Editing an antibody Fv against plastocyanin

The target was chloroplastic plastocyanin from Physcomitrium patens: AATVKMGGDDGALGFYPKDISVAAGESVTFVNNKGFPHNVVFDEDAVPAGVKTEDINHEDYLNGPNESFSITFKTPGTYEFYCEPHQGAGMKGVVTVS

The starting Fv, numbered sequentially along each chain, was: VH: QVQLQESGPGLVKPSETLSLTCTVSGFSEEFYYDHWVRQAPGKGLEWLGVIYFGGSTHYNTPFTSRLTISVDTSKNQFSLKLSSVTAADTAVYYCARTQRLGFVHWGQGTLVTVSS VL: EIVLTQSPDFQSVTPKEKVTITCRASQSVRDRLHWYQQKPDQSPKLLIKHVSELESGIPSRFSGSGSGTDFTLTINSLEAEDAATYYCQQSKKSLLTFGQGTKLEIK

Here is the predicted structure of the unmutated complex.
């Protein structure tokens, strides 16, 4: 299991860490920190074959500090994700599932 | 109720810099980001760019070398500078605010004409 | 860049009729599609967010539908005040884009 902060302690618009490794069947917990709102949406063109991003996206915004959600990854491979309101600021990351 | 109002010169000479300010008044509890959008006479809407919390910006591709968007939080203002203008930059310029990525608030628009 | 193509470019319409405007995206925008109305010499006004969410104060004769790449704005029982240009806009990608516009005029 892994934990990712959404927003840096200084308010920077990013995921901390932005590169995450978990085993298949493990979860990643995203915790709202600063610079919200945030969400986590996966790039349909940058997930393993057969993965439906609609099953793993968390489109609803987290609007307050310390709000969190978890995503469980079953299929090994590489998953690219981003924060929709902050895409243009480069708020993105990668989960590697093995 | 949020209001946005553009200000700045309506006439700019070719090769010079177009400079506009948007003054924001009112308060909204909802999350927002501020943008510039323009509309050439008789044409459609063209998004120019956005400024994020903390001052980072994102610009539409054709404008990355000429456009600067900045903010002055002490005055509730954000600004546009577009360098090296030509007649193709003649347009009505809008400041606008997104909430949940839809443009909920728009200024009245200001026509900027690029002419000798 | 996601290109939004509206149809028709122009339509002459009669009051009380149903009017349909379409917006086709060059790639899926899922439900990140919004509609605006712009009357002559006025700023655009948000009508609908996220395909079908009617903005506060907008009459119920306006509705939106679609998903992915194909979207529709419908005006049920057109009124004279609805003569305007209508734009779709996507927010799926950070490079925001608008359709080219559809102008409605009253016959």
């Amino acid at each position: 299991a892994a934990t990712v902060k959404m927003g840096g302690d200084d308010g920077a618009l990013g995921f901390y860490p932005k590169d995450i490794s978990v085993a298949a069947g493990e979860s990643v917990t995203f915790v709202n920190n600063k610079g919200f709102p945030h969400n986590v949406v996966f790039d349909e063109d940058a997930v393993p074959a057969g993965v439906k991003t609609e099953d793993i996206n968390h489109e609803d915004y987290l609007n307050g500090p310390n709000e969190s959600f978890s995503i469980t990854f079953k299929t090994p491979g590489t998953y690219e994700f981003y924060c929709e309101p902050h895409q243009g600021a480069g708020m993105k990351g990668v989960v590697t599932v093995s | 109720q949020v209001q946005l109002q553009e200000s700045g010169p309506g006439l700019v000479k070719p090769s010079e810099t177009l400079s506009l300010t948007c003054t924001v008044s009112g308060f909204s509890e909802e999350f927002y980001y501020d943008h510039w959008v323009r509309q050439a006479p008789g044409k459609g809407l063209e998004w120019l760019g956005v400024i994020y919390f903390g001052g980072s910006t994102h610009y539409n591709t054709p404008f990355t070398s000429r456009l600067t968007i900045s903010v002055d939080t002490s005055k509730n203002q954000f600004s546009l500078k577009l360098s090296s203008v030509t007649a193709a930059d003649t347009a009505v310029y809008y400041c606008a605010r997104t909430q949940r990525l839809g443009f909920v608030h728009w200024g009245q628009g200001t026509l900027v004409t690029v002419s000798s | 860049e996601i290109v939004l193509t509206q149809s028709p470019d122009f339509q002459s319409v009669t009051p009380k009729e149903k009017v349909t405007i379409t917006c086709r995206a060059s790639q899926s925008v899922r439900d990140r599609l919004h509609w605006y109305q712009q009357k002559p010499d006025q700023s655009p006004k948000l009508l609908i967010k996220h395909v079908s969410e009617l903005e506060s104060g907008i009459p119920s004769r306006f509705s939106g539908s679609g998903s992915g790449t194909d979207f529709t704005l419908t005006i049920n029982s057109l009124e004279a005040e609805d003569a305007a240009t209508y734009y779709c806009q996507q927010s799926k990608k950070s490079l925001l884009t608008f359709g080219q516009g559809t102008k409605l005029e009253i016959k």

Every structure and outcome here came from computational prediction, and none from experiment.

1. The first step was VH Y33D in CDR-H1, where the tyrosine lay against target H86 and hydrogen-bonded to it. The predicted binding call was a loss, so the starting design remained the current lead. The aspartate only grazed target P85 and H86, suggesting that a short, charged side chain covered these rings poorly.

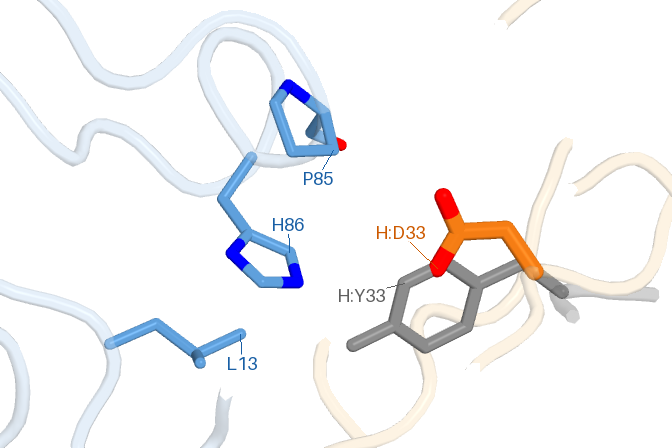
VH Y33D is shown near target L13, P85 and H86, with the old side chain gray, the new one orange and target residues blue. Here and below, any dashes link polar atoms that lie close in one sampled model; some don't hold up in repeat predictions, and the text doesn't count them.

2. Next came VH F31Y and Y33I in CDR-H1, with VH H58F in CDR-H2. The old residues touched target P37, H86 and G88, respectively. When binding was modelled, the result was a large gain, and this became the current lead. VH Y31 lay along target K34, G35 and F36, VH I33 met target P85 and H86, and VH F58 kept the glycine contact. VH Y52 and L101 also gained packing. Better nonpolar fit probably helped, though this step could not apportion the credit.

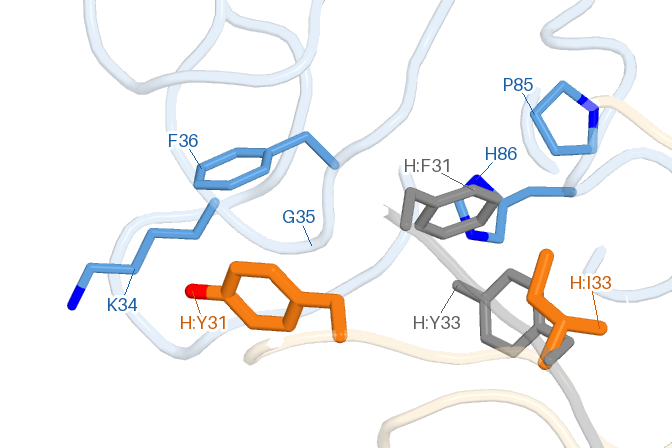
VH F31Y and Y33I are shown near target K34, G35, F36, P85 and H86, with the old binder overlaid on the new pose.

3. VH I33Q replaced the isoleucine against target P85 and H86, while VH T57L changed a CDR-H2 residue that skimmed target G88. The predicted bond with the target was weaker than in the current lead, and both edits were dropped. The glutamine hydrogen-bonded to the backbone of target P85, and the leucine stayed peripheral. Lost packing by VH L101 and a lost salt bridge from VL R32 to target E59 may have outweighed the new contacts.

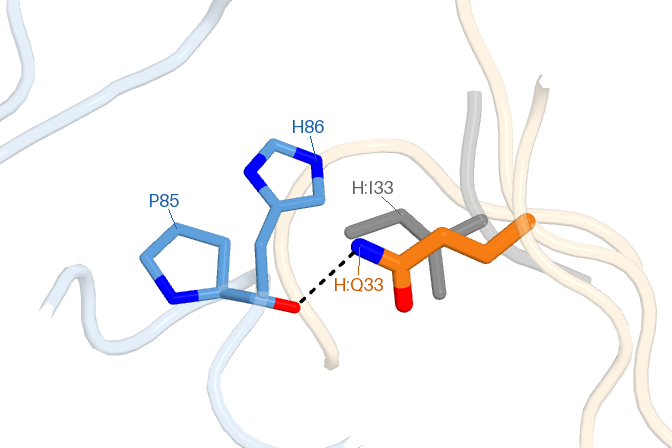
VH I33Q is shown beside target P85 and H86.

4. VH Y31Q and I33H changed the residues resting on target K34 to F36 and on P85 and H86. Alongside them, VL K92W replaced a CDR-L3 lysine that paired with target E44 and made a backbone hydrogen bond to target Q87. The combination appeared severely detrimental to predicted binding and was discarded. No reliable pose emerged, so contacts could not identify the cause.

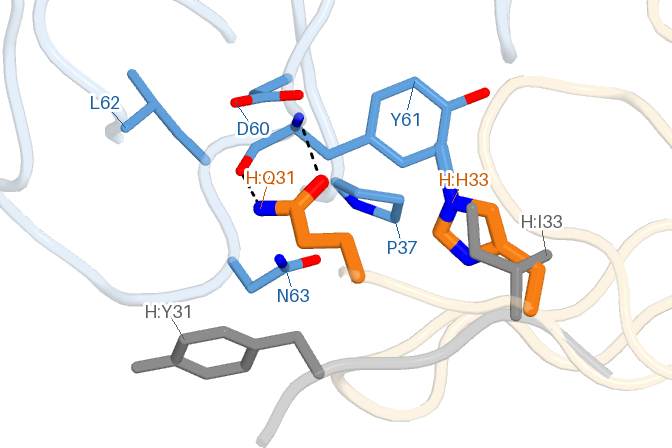
VH Y31Q and I33H are shown near target P37, D60, Y61, L62 and N63, with the old binder overlaid on the new pose.

5. This step combined VH T98E and R100G in CDR-H3 with VL V29I in CDR-L1. Only the arginine had a steady partner, target Y61. The way I read the prediction, this was a non-event, and the current lead stood. The glycine hydrogen-bonded to target Y61 through its backbone, while the other two positions stayed out of contact. Lost packing by VH I33 may have offset any benefit.

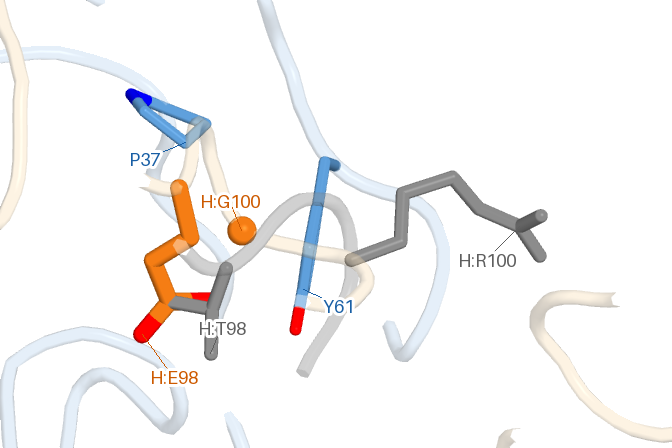
VH R100G and T98E are shown with target P37 and Y61.

6. In CDR-L3, VL K92T and K93H replaced the lysine bonded to target E44 and Q87, and a neighbor that brushed Q87. The pair was roughly binding-neutral in the model and was not kept. The threonine lost the salt bridge but retained the backbone hydrogen bond, and the histidine remained marginal. That bridge seemed dispensable, although rearranged contacts at VL R32 may have compensated.

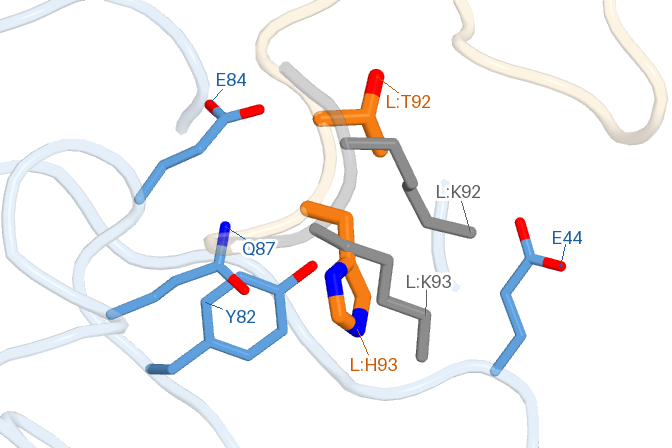
VL K92T and K93H are shown with target E44, Y82, E84 and Q87.

7. VH F58Y added a hydroxyl to the ring over target G88, and VL S91D replaced a CDR-L3 serine that scarcely reached target Q87. The computed binding call was a loss, leaving the current lead in place. The tyrosine still covered target G88, the aspartate found no steady partner, and VH I33 and Y52 lost packing. Negative charge near an acidic surface may have hurt, but neither edit was tested alone.

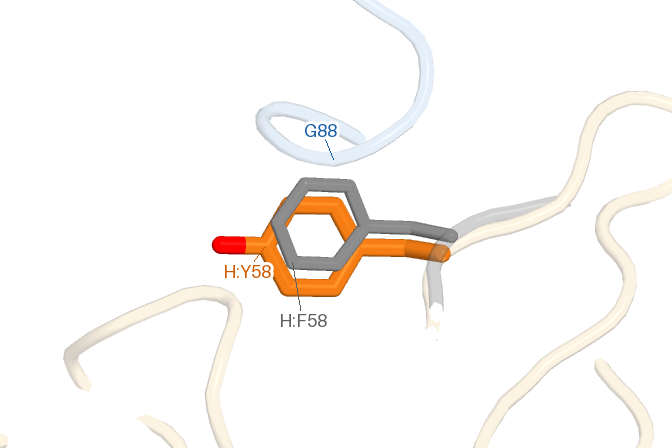
VH F58Y is shown beside target G88.

8. VH F58N and R100L changed the residues on target G88 and Y61, while VL R30S replaced a CDR-L1 arginine salt-bridged to target E59 and E84. Modelled binding came out near parity with the current lead, which was retained. The asparagine still met target G88, the leucine touched target P37 and Y61, and the serine hardly reached target E59. New contacts from the leucine and VL R32 perhaps balanced the missing salt bridges.

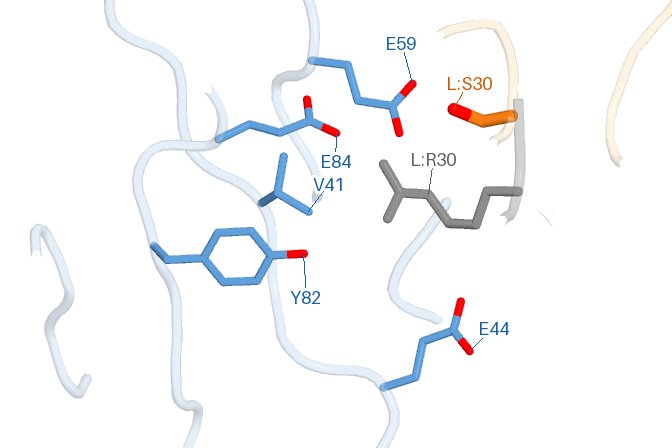
VL R30S is shown with target V41, E44, E59, Y82 and E84.

9. VH R100N, on its own, replaced the CDR-H3 arginine lying against target Y61. The predicted bond with the target was far weaker than in the current lead, and the edit was rejected. The model could not place the Fv with confidence. Since variants with glycine or leucine here had held level, losing the arginine seemed an insufficient explanation.

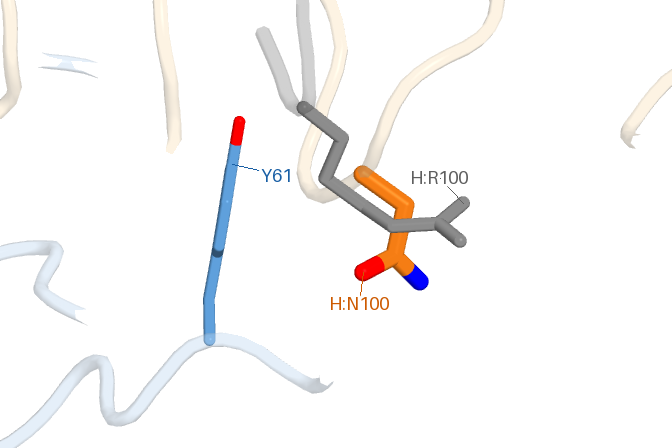
VH R100N is shown beside target Y61.

10. VH Y31F removed the hydroxyl from the CDR-H1 ring on target K34, G35 and F36. This reversion appeared detrimental to predicted binding, so tyrosine stayed. The phenylalanine sat against target F36, P37 and N63, and VH R100 and L101 lost their packing on target Y61. The hydroxyl seemed to favor a better placement, implying that it contributed to the gain in step 2.

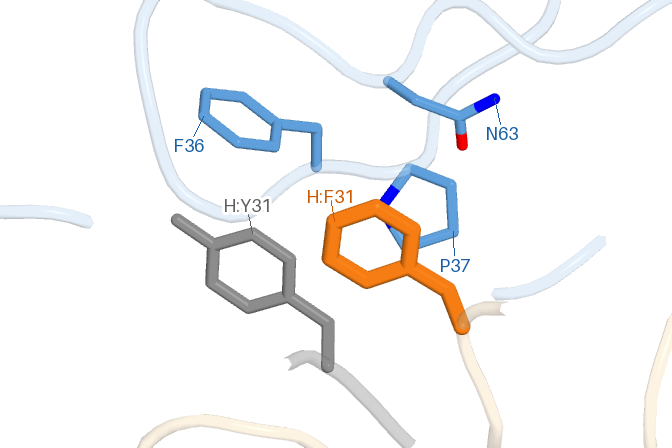
VH Y31F is shown near target F36, P37 and N63, with the old binder overlaid on the new pose.

11. VH T98E returned alone, at a CDR-H3 threonine with no steady target contact. As I saw it, the prediction was a gain, and this became the current lead. The glutamate only brushed target P85, while VH S56 gained packing on target A89. These contacts explained little, though an indirect effect on loop shape was possible.

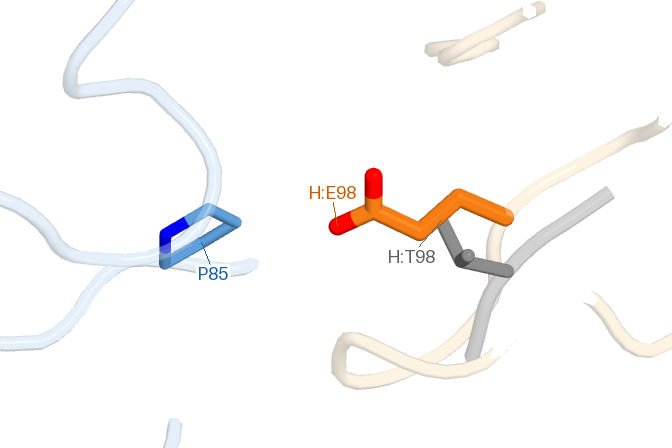
VH T98E is shown near target P85.

12. VH G54N in CDR-H2 and VH G102A in CDR-H3 replaced two glycines without stable target partners. The pair was a gain for predicted binding and joined the current lead. The asparagine hydrogen-bonded to the backbone of target G11 and leaned on L13, while neighboring VH F53 gained packing on target L13 and G35. The alanine stayed out of contact. The broader CDR-H2 footprint offered a likely reason, although the alanine might also have stiffened its loop.

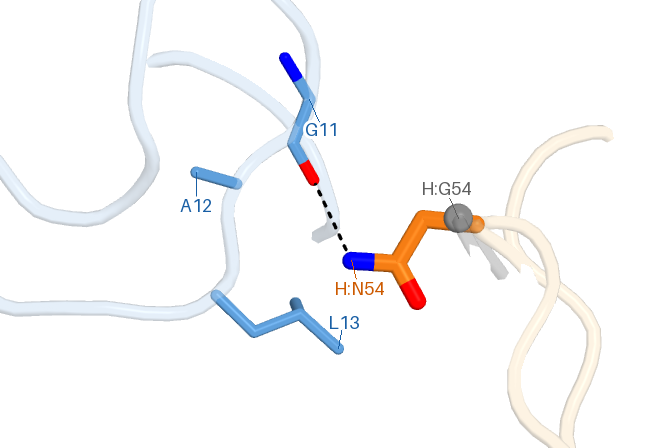
VH G54N is shown with target G11, A12 and L13.

13. VH Y31L exchanged the ring on target K34, G35 and F36 for a branched aliphatic side chain. The predicted binding call was a loss, and the edit was dropped. The leucine kept target G35 and F36 but missed K34, and VH F53 and N54 lost their hold on target G11. The longer tyrosine probably helped seat both loops.

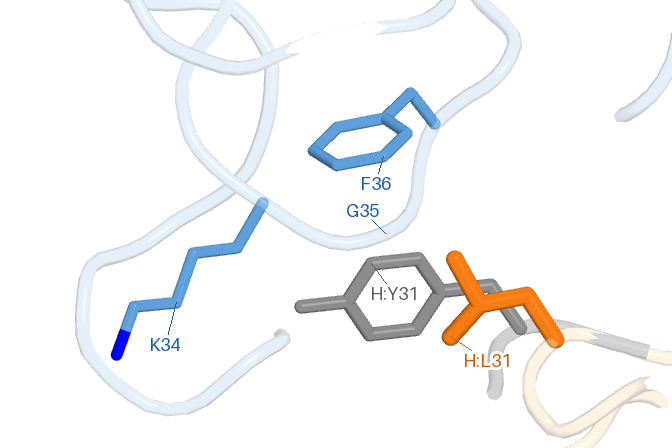
VH Y31L is shown with target K34, G35 and F36.

14. VH R100G, now alone, removed the side chain resting on target Y61. Binding was computed to be about level with the current lead, which stayed unchanged. The glycine made only glancing contact with that tyrosine, suggesting that the arginine's packing contributed little.

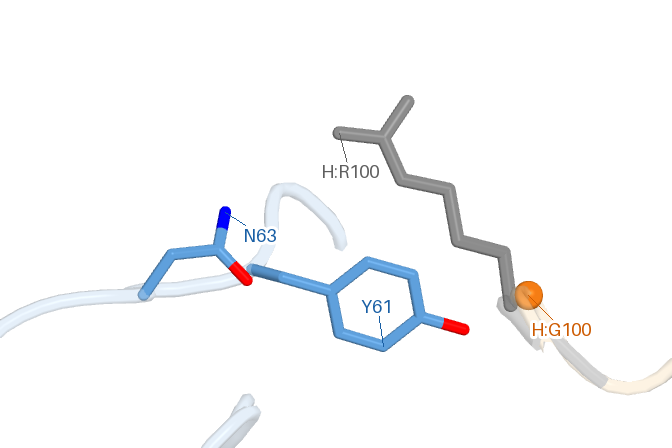
VH R100G is shown with target Y61 and N63.

15. VH Y31E replaced the tyrosine on target K34 to F36, and VH L101Y replaced the CDR-H3 leucine on target E84 and P85. The modelled bond with the target was far weaker than in the current lead, so neither was kept. The new tyrosine hydrogen-bonded to target N39, Y61 and E84, but the glutamate missed target K34, and CDR-H2 let go of target G11. Earlier steps made the loss of VH Y31 a plausible cause, without clearing VH L101Y.

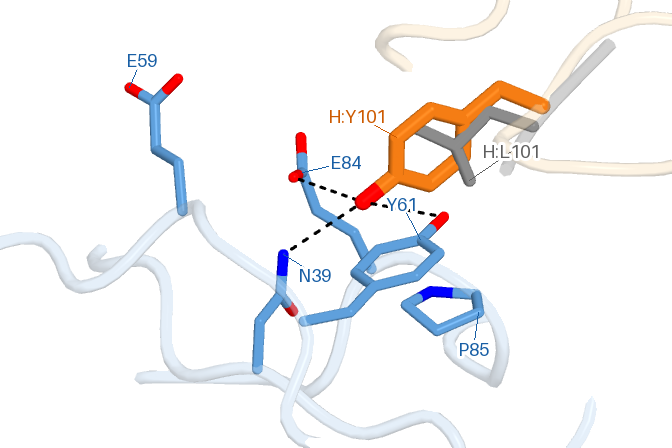
VH L101Y is shown with target N39, E59, Y61, E84 and P85.

16. VL S94Y enlarged a CDR-L3 residue that sat against target Q87. It appeared inconsequential for predicted binding and was not adopted. The tyrosine covered target Q87 and G88 and made a backbone hydrogen bond to Q87, while VH I33 lost its packing on target P85. The gains and losses may have cancelled.

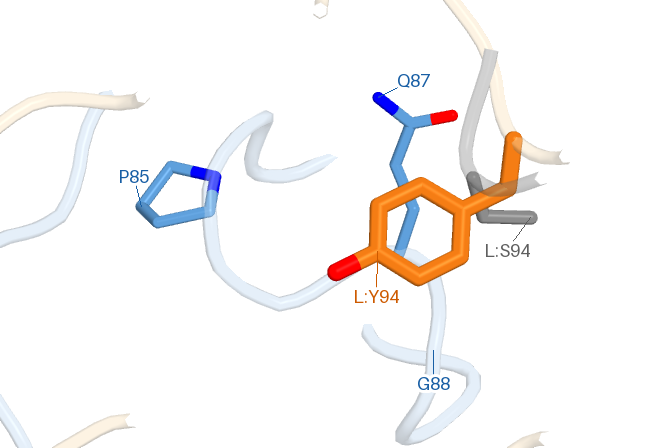
VL S94Y is shown with target P85, Q87 and G88.

The best design came from step 12 and was predicted to bind far better than the start. It carried VH F31Y, Y33I, G54N, H58F, T98E and G102A, with VL unchanged: VH: QVQLQESGPGLVKPSETLSLTCTVSGFSEEYYIDHWVRQAPGKGLEWLGVIYFNGSTFYNTPFTSRLTISVDTSKNQFSLKLSSVTAADTAVYYCAREQRLAFVHWGQGTLVTVSS VL: EIVLTQSPDFQSVTPKEKVTITCRASQSVRDRLHWYQQKPDQSPKLLIKHVSELESGIPSRFSGSGSGTDFTLTINSLEAEDAATYYCQQSKKSLLTFGQGTKLEIK

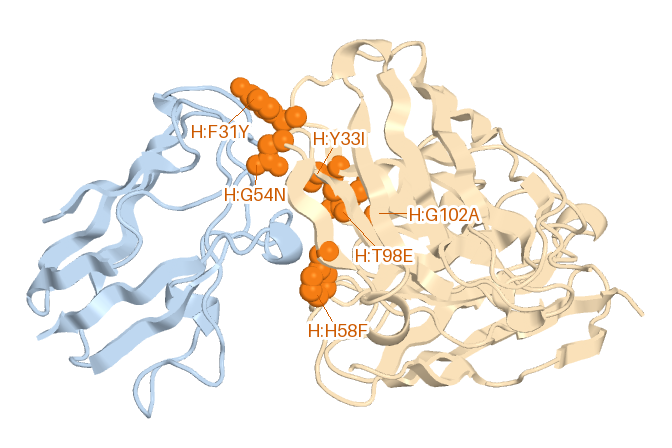
The final complex is shown with the target pale blue, the binder pale orange and side chains that differ from the start as orange spheres.

The predictions favored aromatic and nonpolar side chains over the target's loops. The clearest preference was tyrosine at VH 31, against target K34 to F36. VH Y52, F53 and F58 together covered the patch around target L13 and G88, with VH N54 bonding to the backbone of target G11. VH I33 and L101 supplied aliphatic packing on target P85. Glutamate at VH 98 helped despite little contact, whereas VH I33, N54, F58 and A102 were favored only within combinations.

In the model, basic VL R30, R32 and K92 met the target's acidic E44, E59 and E84, although variants lacking either VL R30 or K92 held level. VH 100 likewise tolerated glycine, or leucine alongside other edits. The predictions argued against asparagine there, against replacing VH Y31, and against aspartate at VH 33, with other polar replacements at that position also suspect. Extra hydrogen bonds did not improve predicted binding reliably, so each was best weighed against the contacts lost elsewhere.